The target was galectin from the sperm whale, Physeter macrocephalus: MAPSYSVPYTTPLPEGFEVGTVLRIRGVVNQEADRFHVNLMCSDETDSEIVLHFNPRLAESTVVINTMECGAWGSEERVLGGAFHRGQPFDLPTIAMHECFKVVVGDSESHEFIYRLPPKRARCLEVGGDVKLDLVKIF

The starting binder was this nanobody, numbered sequentially rather than by an antibody scheme: EVQLVESGGGLVQTGGSLRLSCTASGSISSLIALGWYRQVPGTQYELVAGISRKGRTKYEDSVKGRFTISRDNAKNTLYLQMNSLKPEDTGMYYCAGSEYRGYPMSWGQGTQVTVSS

All structures and binding effects described here were predicted by computer, not measured in a laboratory.

The first variant carried Ser98Pro and Gly102Asp in the binder's CDR3 loop. Ser98 had hydrogen-bonded to target Trp73, while Gly102 had grazed target Arg35, His37, His53 and Asn55. Once both mutations were in the sequence, predicted affinity was far lower, and they were dropped. No reliable bound structure emerged. Proline lacks serine's hydroxyl and constrains the backbone, making it a plausible cause, though neither mutation was tested alone.

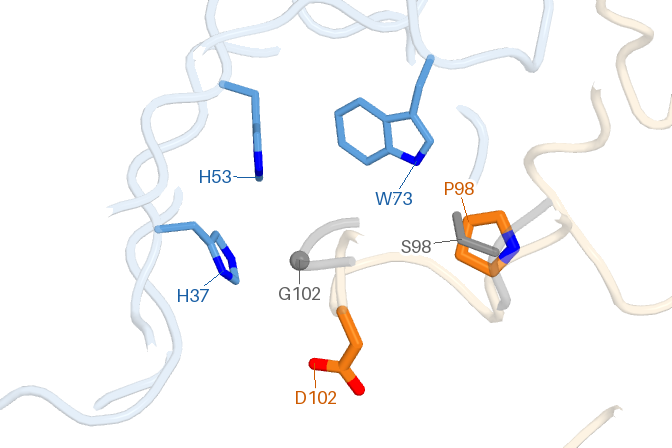
Gly102Asp and Ser98Pro near target His37, His53 and Trp73, with old side chains gray, new ones orange and target residues blue. The close-ups each come from a single predicted structure, whose polar contacts are dashed; a bond that most other predictions lack is treated as absent in the text.

Ile51Met and Ser52Tyr altered CDR2. Ile51 had brushed target Cys70 and Gly71, and Ser52 had rested against Cys70, sharing a backbone hydrogen bond. There was reason to expect much weaker binding, so the starting design stayed. The variant could not be placed with confidence; perhaps tyrosine was too bulky where the two backbones met.

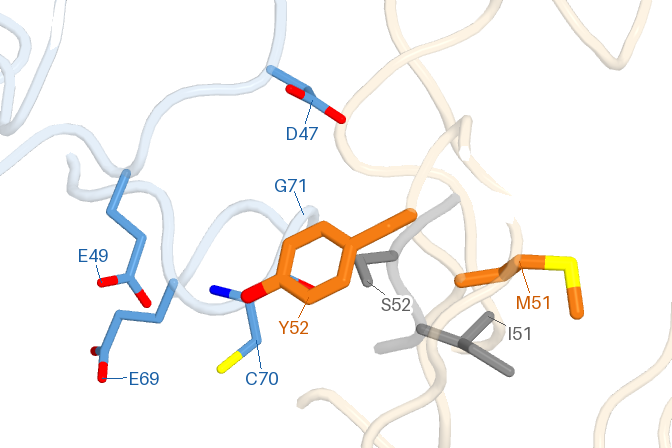
Ser52Tyr and Ile51Met with target Asp47, Glu49, Glu69, Cys70 and Gly71.

Next came Lys58Leu and Tyr100Phe. Lys58 had lain against target Glu69 and Cys70, forming a salt bridge with the glutamate, while Tyr100 had skimmed target Trp73. What these mutations did to predicted binding was leave it about as it was, and they were not kept. Leu58 touched the same residues without the salt bridge, suggesting that this charge pair contributed little.

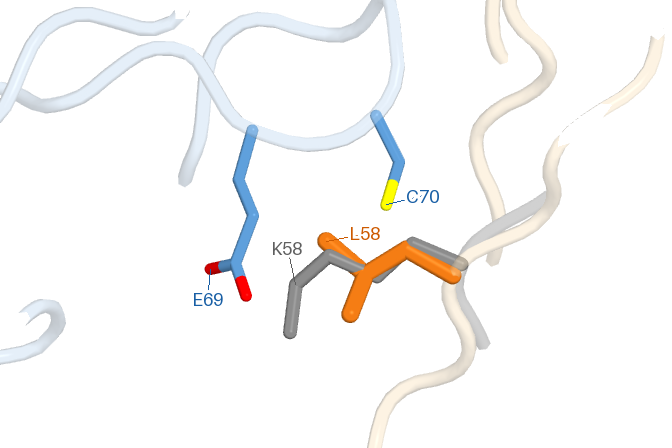
Lys58Leu beside target Glu69 and Cys70.

Ile32Leu in CDR1 was paired with Tyr103Leu. Ile32 had lightly touched target Thr46, Asp47, Met68 and Gly71. Tyr103 had pressed against target His53 and Trp73 and hydrogen-bonded to Asn66 and Glu76. Computed affinity after these mutations was greatly reduced, and both were discarded. No dependable complex was found. Leucine has neither tyrosine's ring nor its hydroxyl, so position 103 was the likelier source of the loss.

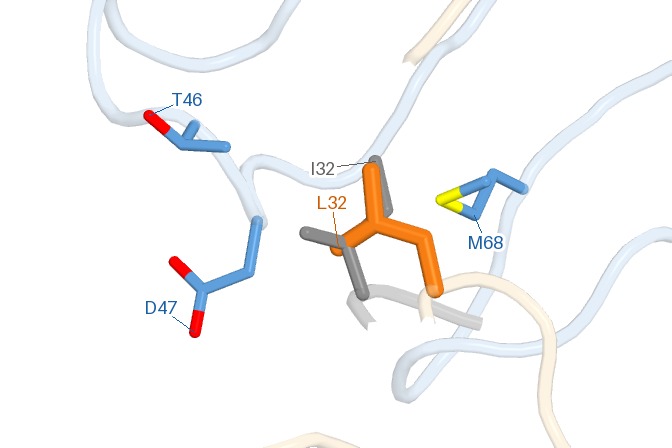
Ile32Leu near target Thr46, Asp47 and Met68.

Ser52Asn and Arg56Asp changed two neighbors of target Cys70, which Ser52 had held closely and Arg56 had scarcely reached. Modelled binding went down, leaving the starting design in place. Asn52 still touched that cysteine but lost the backbone hydrogen bond. Binder Tyr37 and Leu47 also lost contacts along target Trp73 to Ser75, so the nanobody may have shifted.

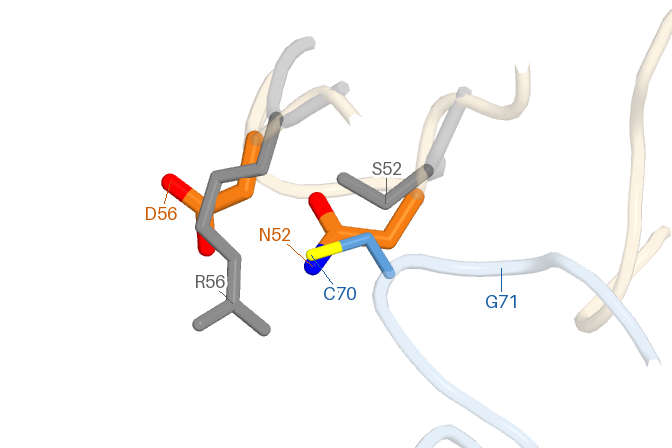
Ser52Asn and Arg56Asp with target Cys70 and Gly71.

Tyr100Gly and Pro104Tyr replaced CDR3 residues that had only grazed target Trp73 and Arg35, respectively. With these in the sequence, predicted affinity was higher, and this became the best design so far. Tyr104 hydrogen-bonded to target Asp34 and lay against Arg35. Binder Tyr103 gained contacts with target Arg35, Val64 and Glu76, although binder Tyr37 and Leu47 lost some of theirs. An aromatic ring suits arginine's flat, charged end, and glycine may have helped the loop settle, but the two effects were not separated.

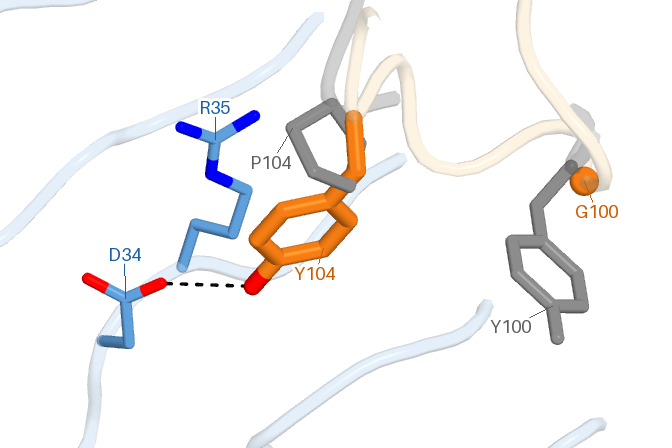
Pro104Tyr and Tyr100Gly with target Asp34 and Arg35.

On that background came Leu34Thr and Ile51Tyr. Leu34 and Ile51 had made backbone hydrogen bonds with target Gly71 and Cys70, respectively. The calculations gave reason to expect far weaker binding, and the pair was rejected. Thr34 kept its bond, but binder Tyr51 and Ser52 both lost their hold on target Cys70. The larger ring may have pushed CDR2 out of alignment.

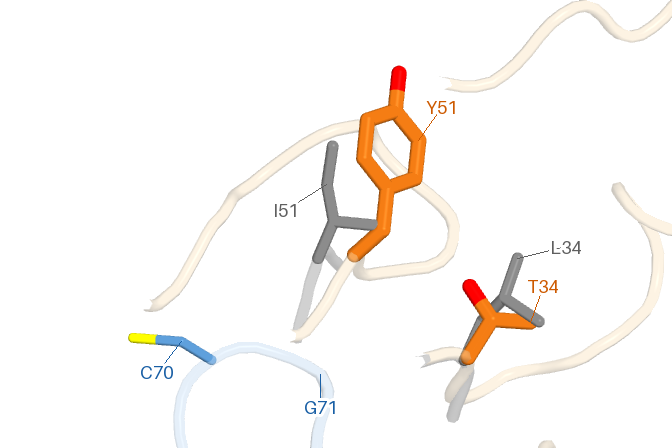
Leu34Thr and Ile51Tyr with target Cys70 and Gly71.

Another variant combined Ile51Pro, Arg101Phe and Tyr104Trp. Ile51 had bonded to target Cys70, and Tyr104 had engaged target Asp34 and Arg35. Arg101 had lain across target Met41 and Ile50, hydrogen-bonded to Asn39 and Thr46, and formed a salt bridge with Glu126. What the trio did to computed binding was weaken it severely, so none was retained. No trustworthy structure resulted. Proline removes a backbone hydrogen-bond donor and phenylalanine cannot form a salt bridge, and either could have mattered.

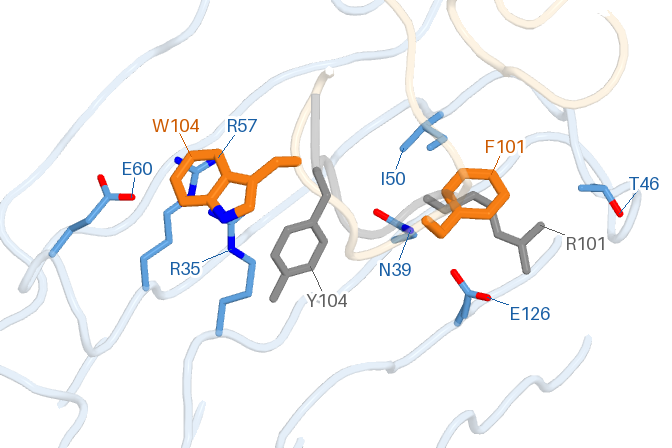
Arg101Phe and Tyr104Trp with target residues including Arg35, Asn39, Thr46, Ile50 and Glu126.

Ser52Lys and Lys54Arg returned to CDR2, where Ser52 had paired with the backbone of target Cys70 and Lys54 had formed a salt bridge with target Glu45. Predicted affinity afterward was reduced, and the variant was set aside. Arg54 kept the bridge, and Lys52 gained a hydrogen bond to target Asp47 and a salt bridge with Glu49. However, the backbone bond at position 52 disappeared, as did a bridge from binder Arg53 to target Asp47. The new contacts apparently could not compensate.

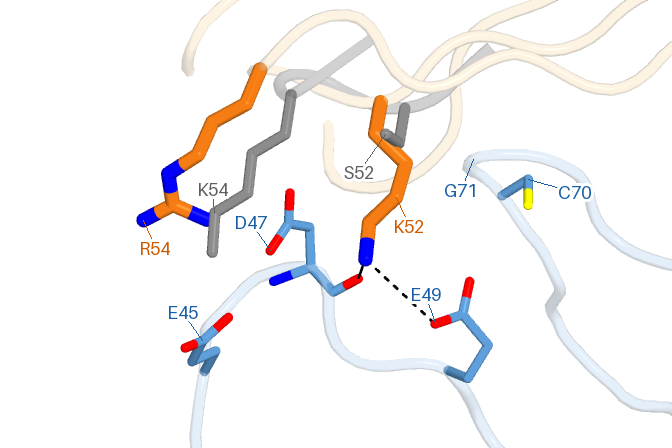
Ser52Lys and Lys54Arg with target Glu45, Asp47, Glu49, Cys70 and Gly71.

Ile32Tyr was tried alone. In the best design so far, Ile32 had nestled against target Thr46, Asp47 and Met68. What happened to modelled binding was that it went up, and the mutation was carried forward. Tyr32 kept those neighbors, reached target Ile50 and Trp73, and hydrogen-bonded to the backbone of target Ser48. A longer side chain with a polar tip probably filled this partly hydrophobic site better, outweighing the loss of salt bridges from binder Arg53 and Lys54.

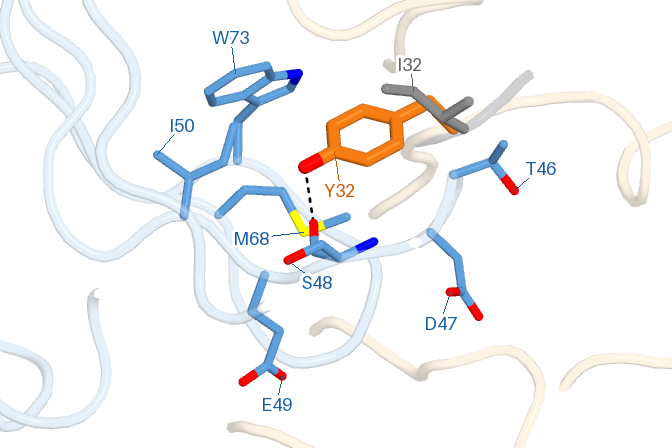
Ile32Tyr among target Thr46, Asp47, Ser48, Glu49, Ile50, Met68 and Trp73.

Ser98Phe, Arg101Lys and Gly102His followed. Ser98 had bonded to target Trp73, Arg101 had engaged target Asn39, Met41, Ile50 and Glu126, and Gly102 had sat near target His37 and His53. Once all three were present, expected affinity was much lower, and they were abandoned. The binding geometry was uncertain. Two rings replacing small residues may have crowded the loop, and lysine may have been a poor substitute for arginine's broad hydrogen-bonding tip.

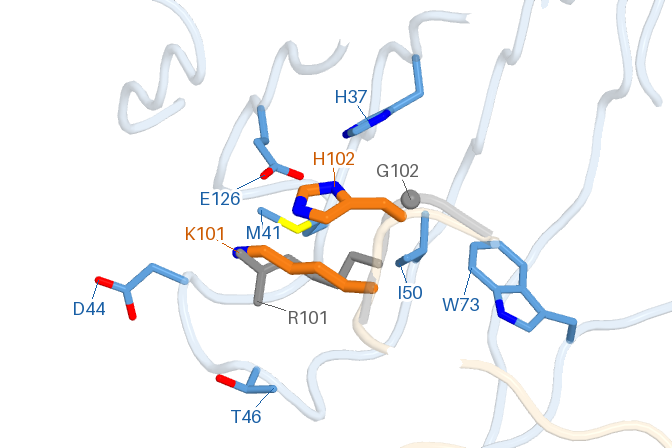
Arg101Lys and Gly102His with target residues including His37, Met41, Ile50 and Glu126.

Arg56Asn was then combined with Ser98Gln. By now Arg56 had formed a salt bridge with target Glu49 and leaned on Cys70, while Ser98 still bonded to target Trp73. There was reason to expect binding to be much weaker, and neither mutation stayed. Asn56 lost the bridge and hardly reached the cysteine. Gln98 kept its hydrogen bond, but binder Tyr32 lost target Ser48, Ile50 and Met68. Despite new contacts from binder Lys54 and Tyr103, the interface seemed to have rearranged unfavorably.

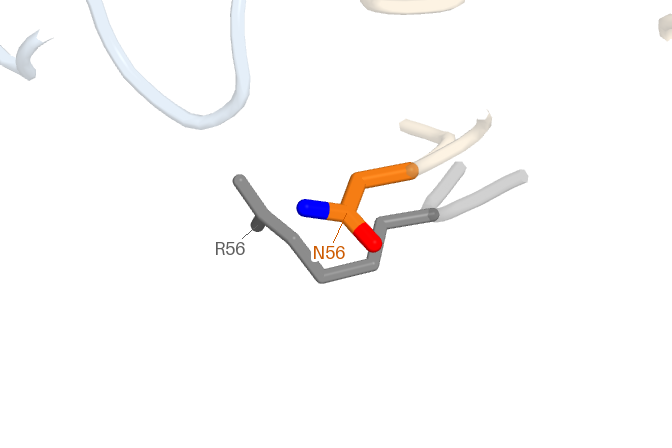
Arg56Asn, with no target residue near enough to be drawn.

Gly35Asn and Gly102Tyr added side chains where Gly35 had skimmed target Ala72 and Gly102 had bordered the patch around target His37. Their effect on predicted binding was to weaken it sharply, and both were dropped. Asn35 bonded to the backbone of target Trp73, and Tyr102 met target His37 and Glu126. Although other hydrogen bonds appeared too, binder Leu34 lost its bond to target Gly71, and binder Tyr32 left target Ile50 and Trp73. The added bulk probably displaced more useful contacts.

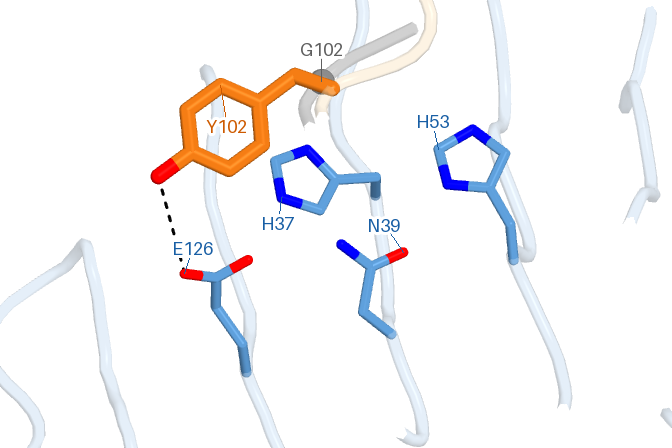
Gly102Tyr with target His37, Asn39, His53 and Glu126.

Leu34Ile, Arg53Glu and Gly102Asp came together. Leu34 had bonded to the backbone of target Gly71, Arg53 had only grazed target Asp47, and Gly102 had remained loosely beside target His37. Computed affinity after these mutations was improved, making this the best design so far. Ile34 kept the backbone bond, Glu53 had no consistent partner, and Asp102 merely brushed target Arg35, His37 and His53. These contacts did not explain the gain. Tolerance of Asp102 here did point toward Ser98Pro as the first variant's problem.

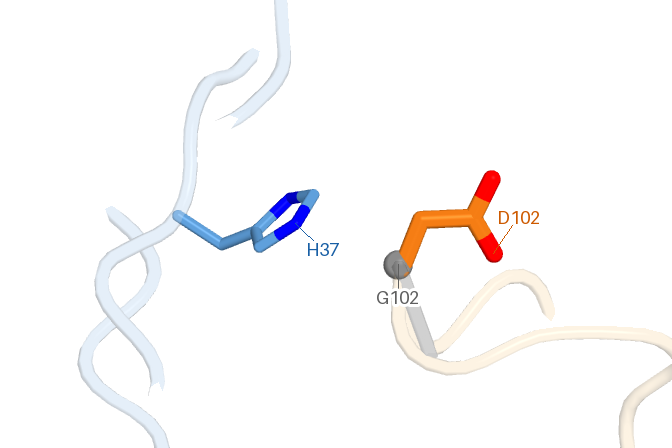
Gly102Asp beside target His37.

Gly50Glu and Arg56Val were tried next. Gly50 had lightly touched target Cys70 and Ala72. Arg56 had contacted target Glu49 and Cys70 while sitting near the like charge of target Arg121. Predicted binding went down steeply, and the pair was discarded. No convincing complex emerged. Glutamate may not have fitted in glycine's space, and valine would have removed the salt bridge along with any repulsion.

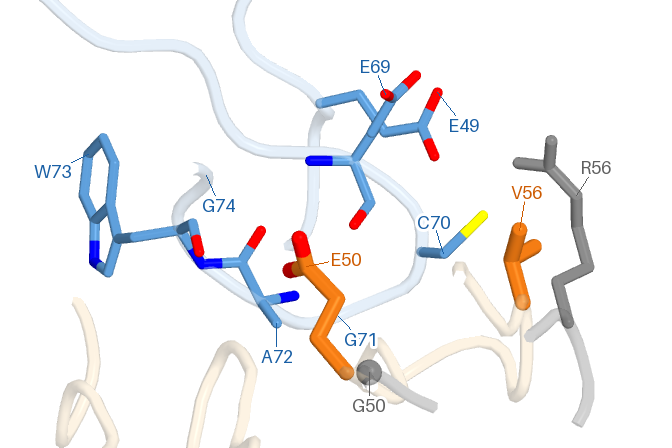
Arg56Val and Gly50Glu with target Glu49 and Glu69 through Gly74.

Tyr32Arg was paired with Ser52Gly. Tyr32 had contacted target Thr46, Asp47, Ser48, Ile50, Met68 and Trp73, and Ser52 had held target Cys70. With both in the sequence, modelled affinity was far lower, and neither was kept. Arg32 made only a hydrogen bond to target Thr46. Gly52 kept its backbone bond, but binder Ile51 and Arg101 lost bonds to target Cys70 and Thr46, respectively. Arginine probably could not reproduce the ring's snug fit, and glycine may have loosened CDR2.

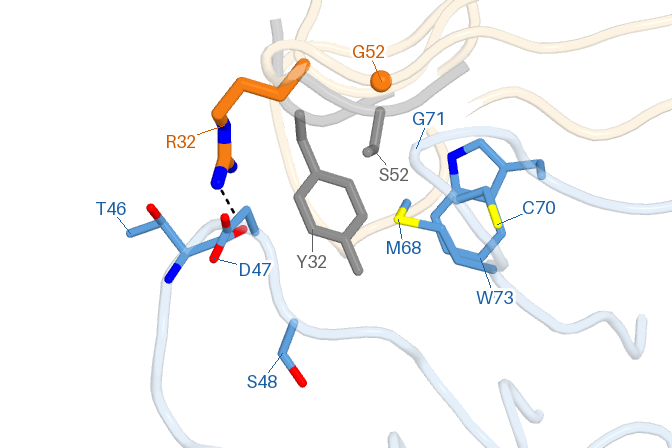
Tyr32Arg and Ser52Gly with target residues including Thr46, Ser48, Met68, Cys70 and Trp73.

The best design overall, predicted to bind far better than the start, carried Ile32Tyr, Leu34Ile, Arg53Glu, Tyr100Gly, Gly102Asp and Pro104Tyr: EVQLVESGGGLVQTGGSLRLSCTASGSISSLYAIGWYRQVPGTQYELVAGISEKGRTKYEDSVKGRFTISRDNAKNTLYLQMNSLKPEDTGMYYCAGSEGRDYYMSWGQGTQVTVSS

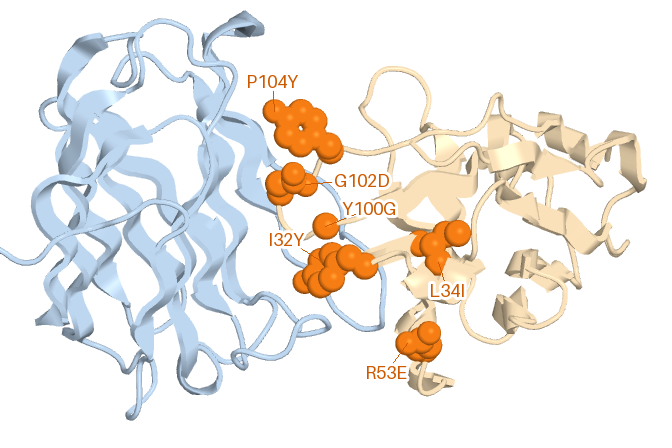
The whole final complex, with the target pale blue, the binder pale orange and side chains that differ from the start as orange spheres.

The predictions favored a binder that surrounded target Trp73, as binder Tyr32, Tyr37, Ser98, Tyr103 and Met105 did in the confidently modelled final complex. Tyrosine, offering both a ring and a hydroxyl, suited binder positions 32, 103 and 104, though only Ile32Tyr was tested alone. Arginines at binder positions 56 and 101 met target Glu49 and Glu126, whereas the charge of binder Lys58 appeared dispensable.

They also favored backbone pairing with target Cys70 and Gly71, supported by leucine or isoleucine at binder position 34, isoleucine at 51 and serine at 52. The changes to avoid, judged from combined mutations, were replacing binder Ile51, Ser52 or Ser98, enlarging Gly35 or Gly50, giving up Arg56 or Arg101, and removing the rings of Tyr32 or Tyr103. Extra contacts were predicted to help only when that backbone pairing survived.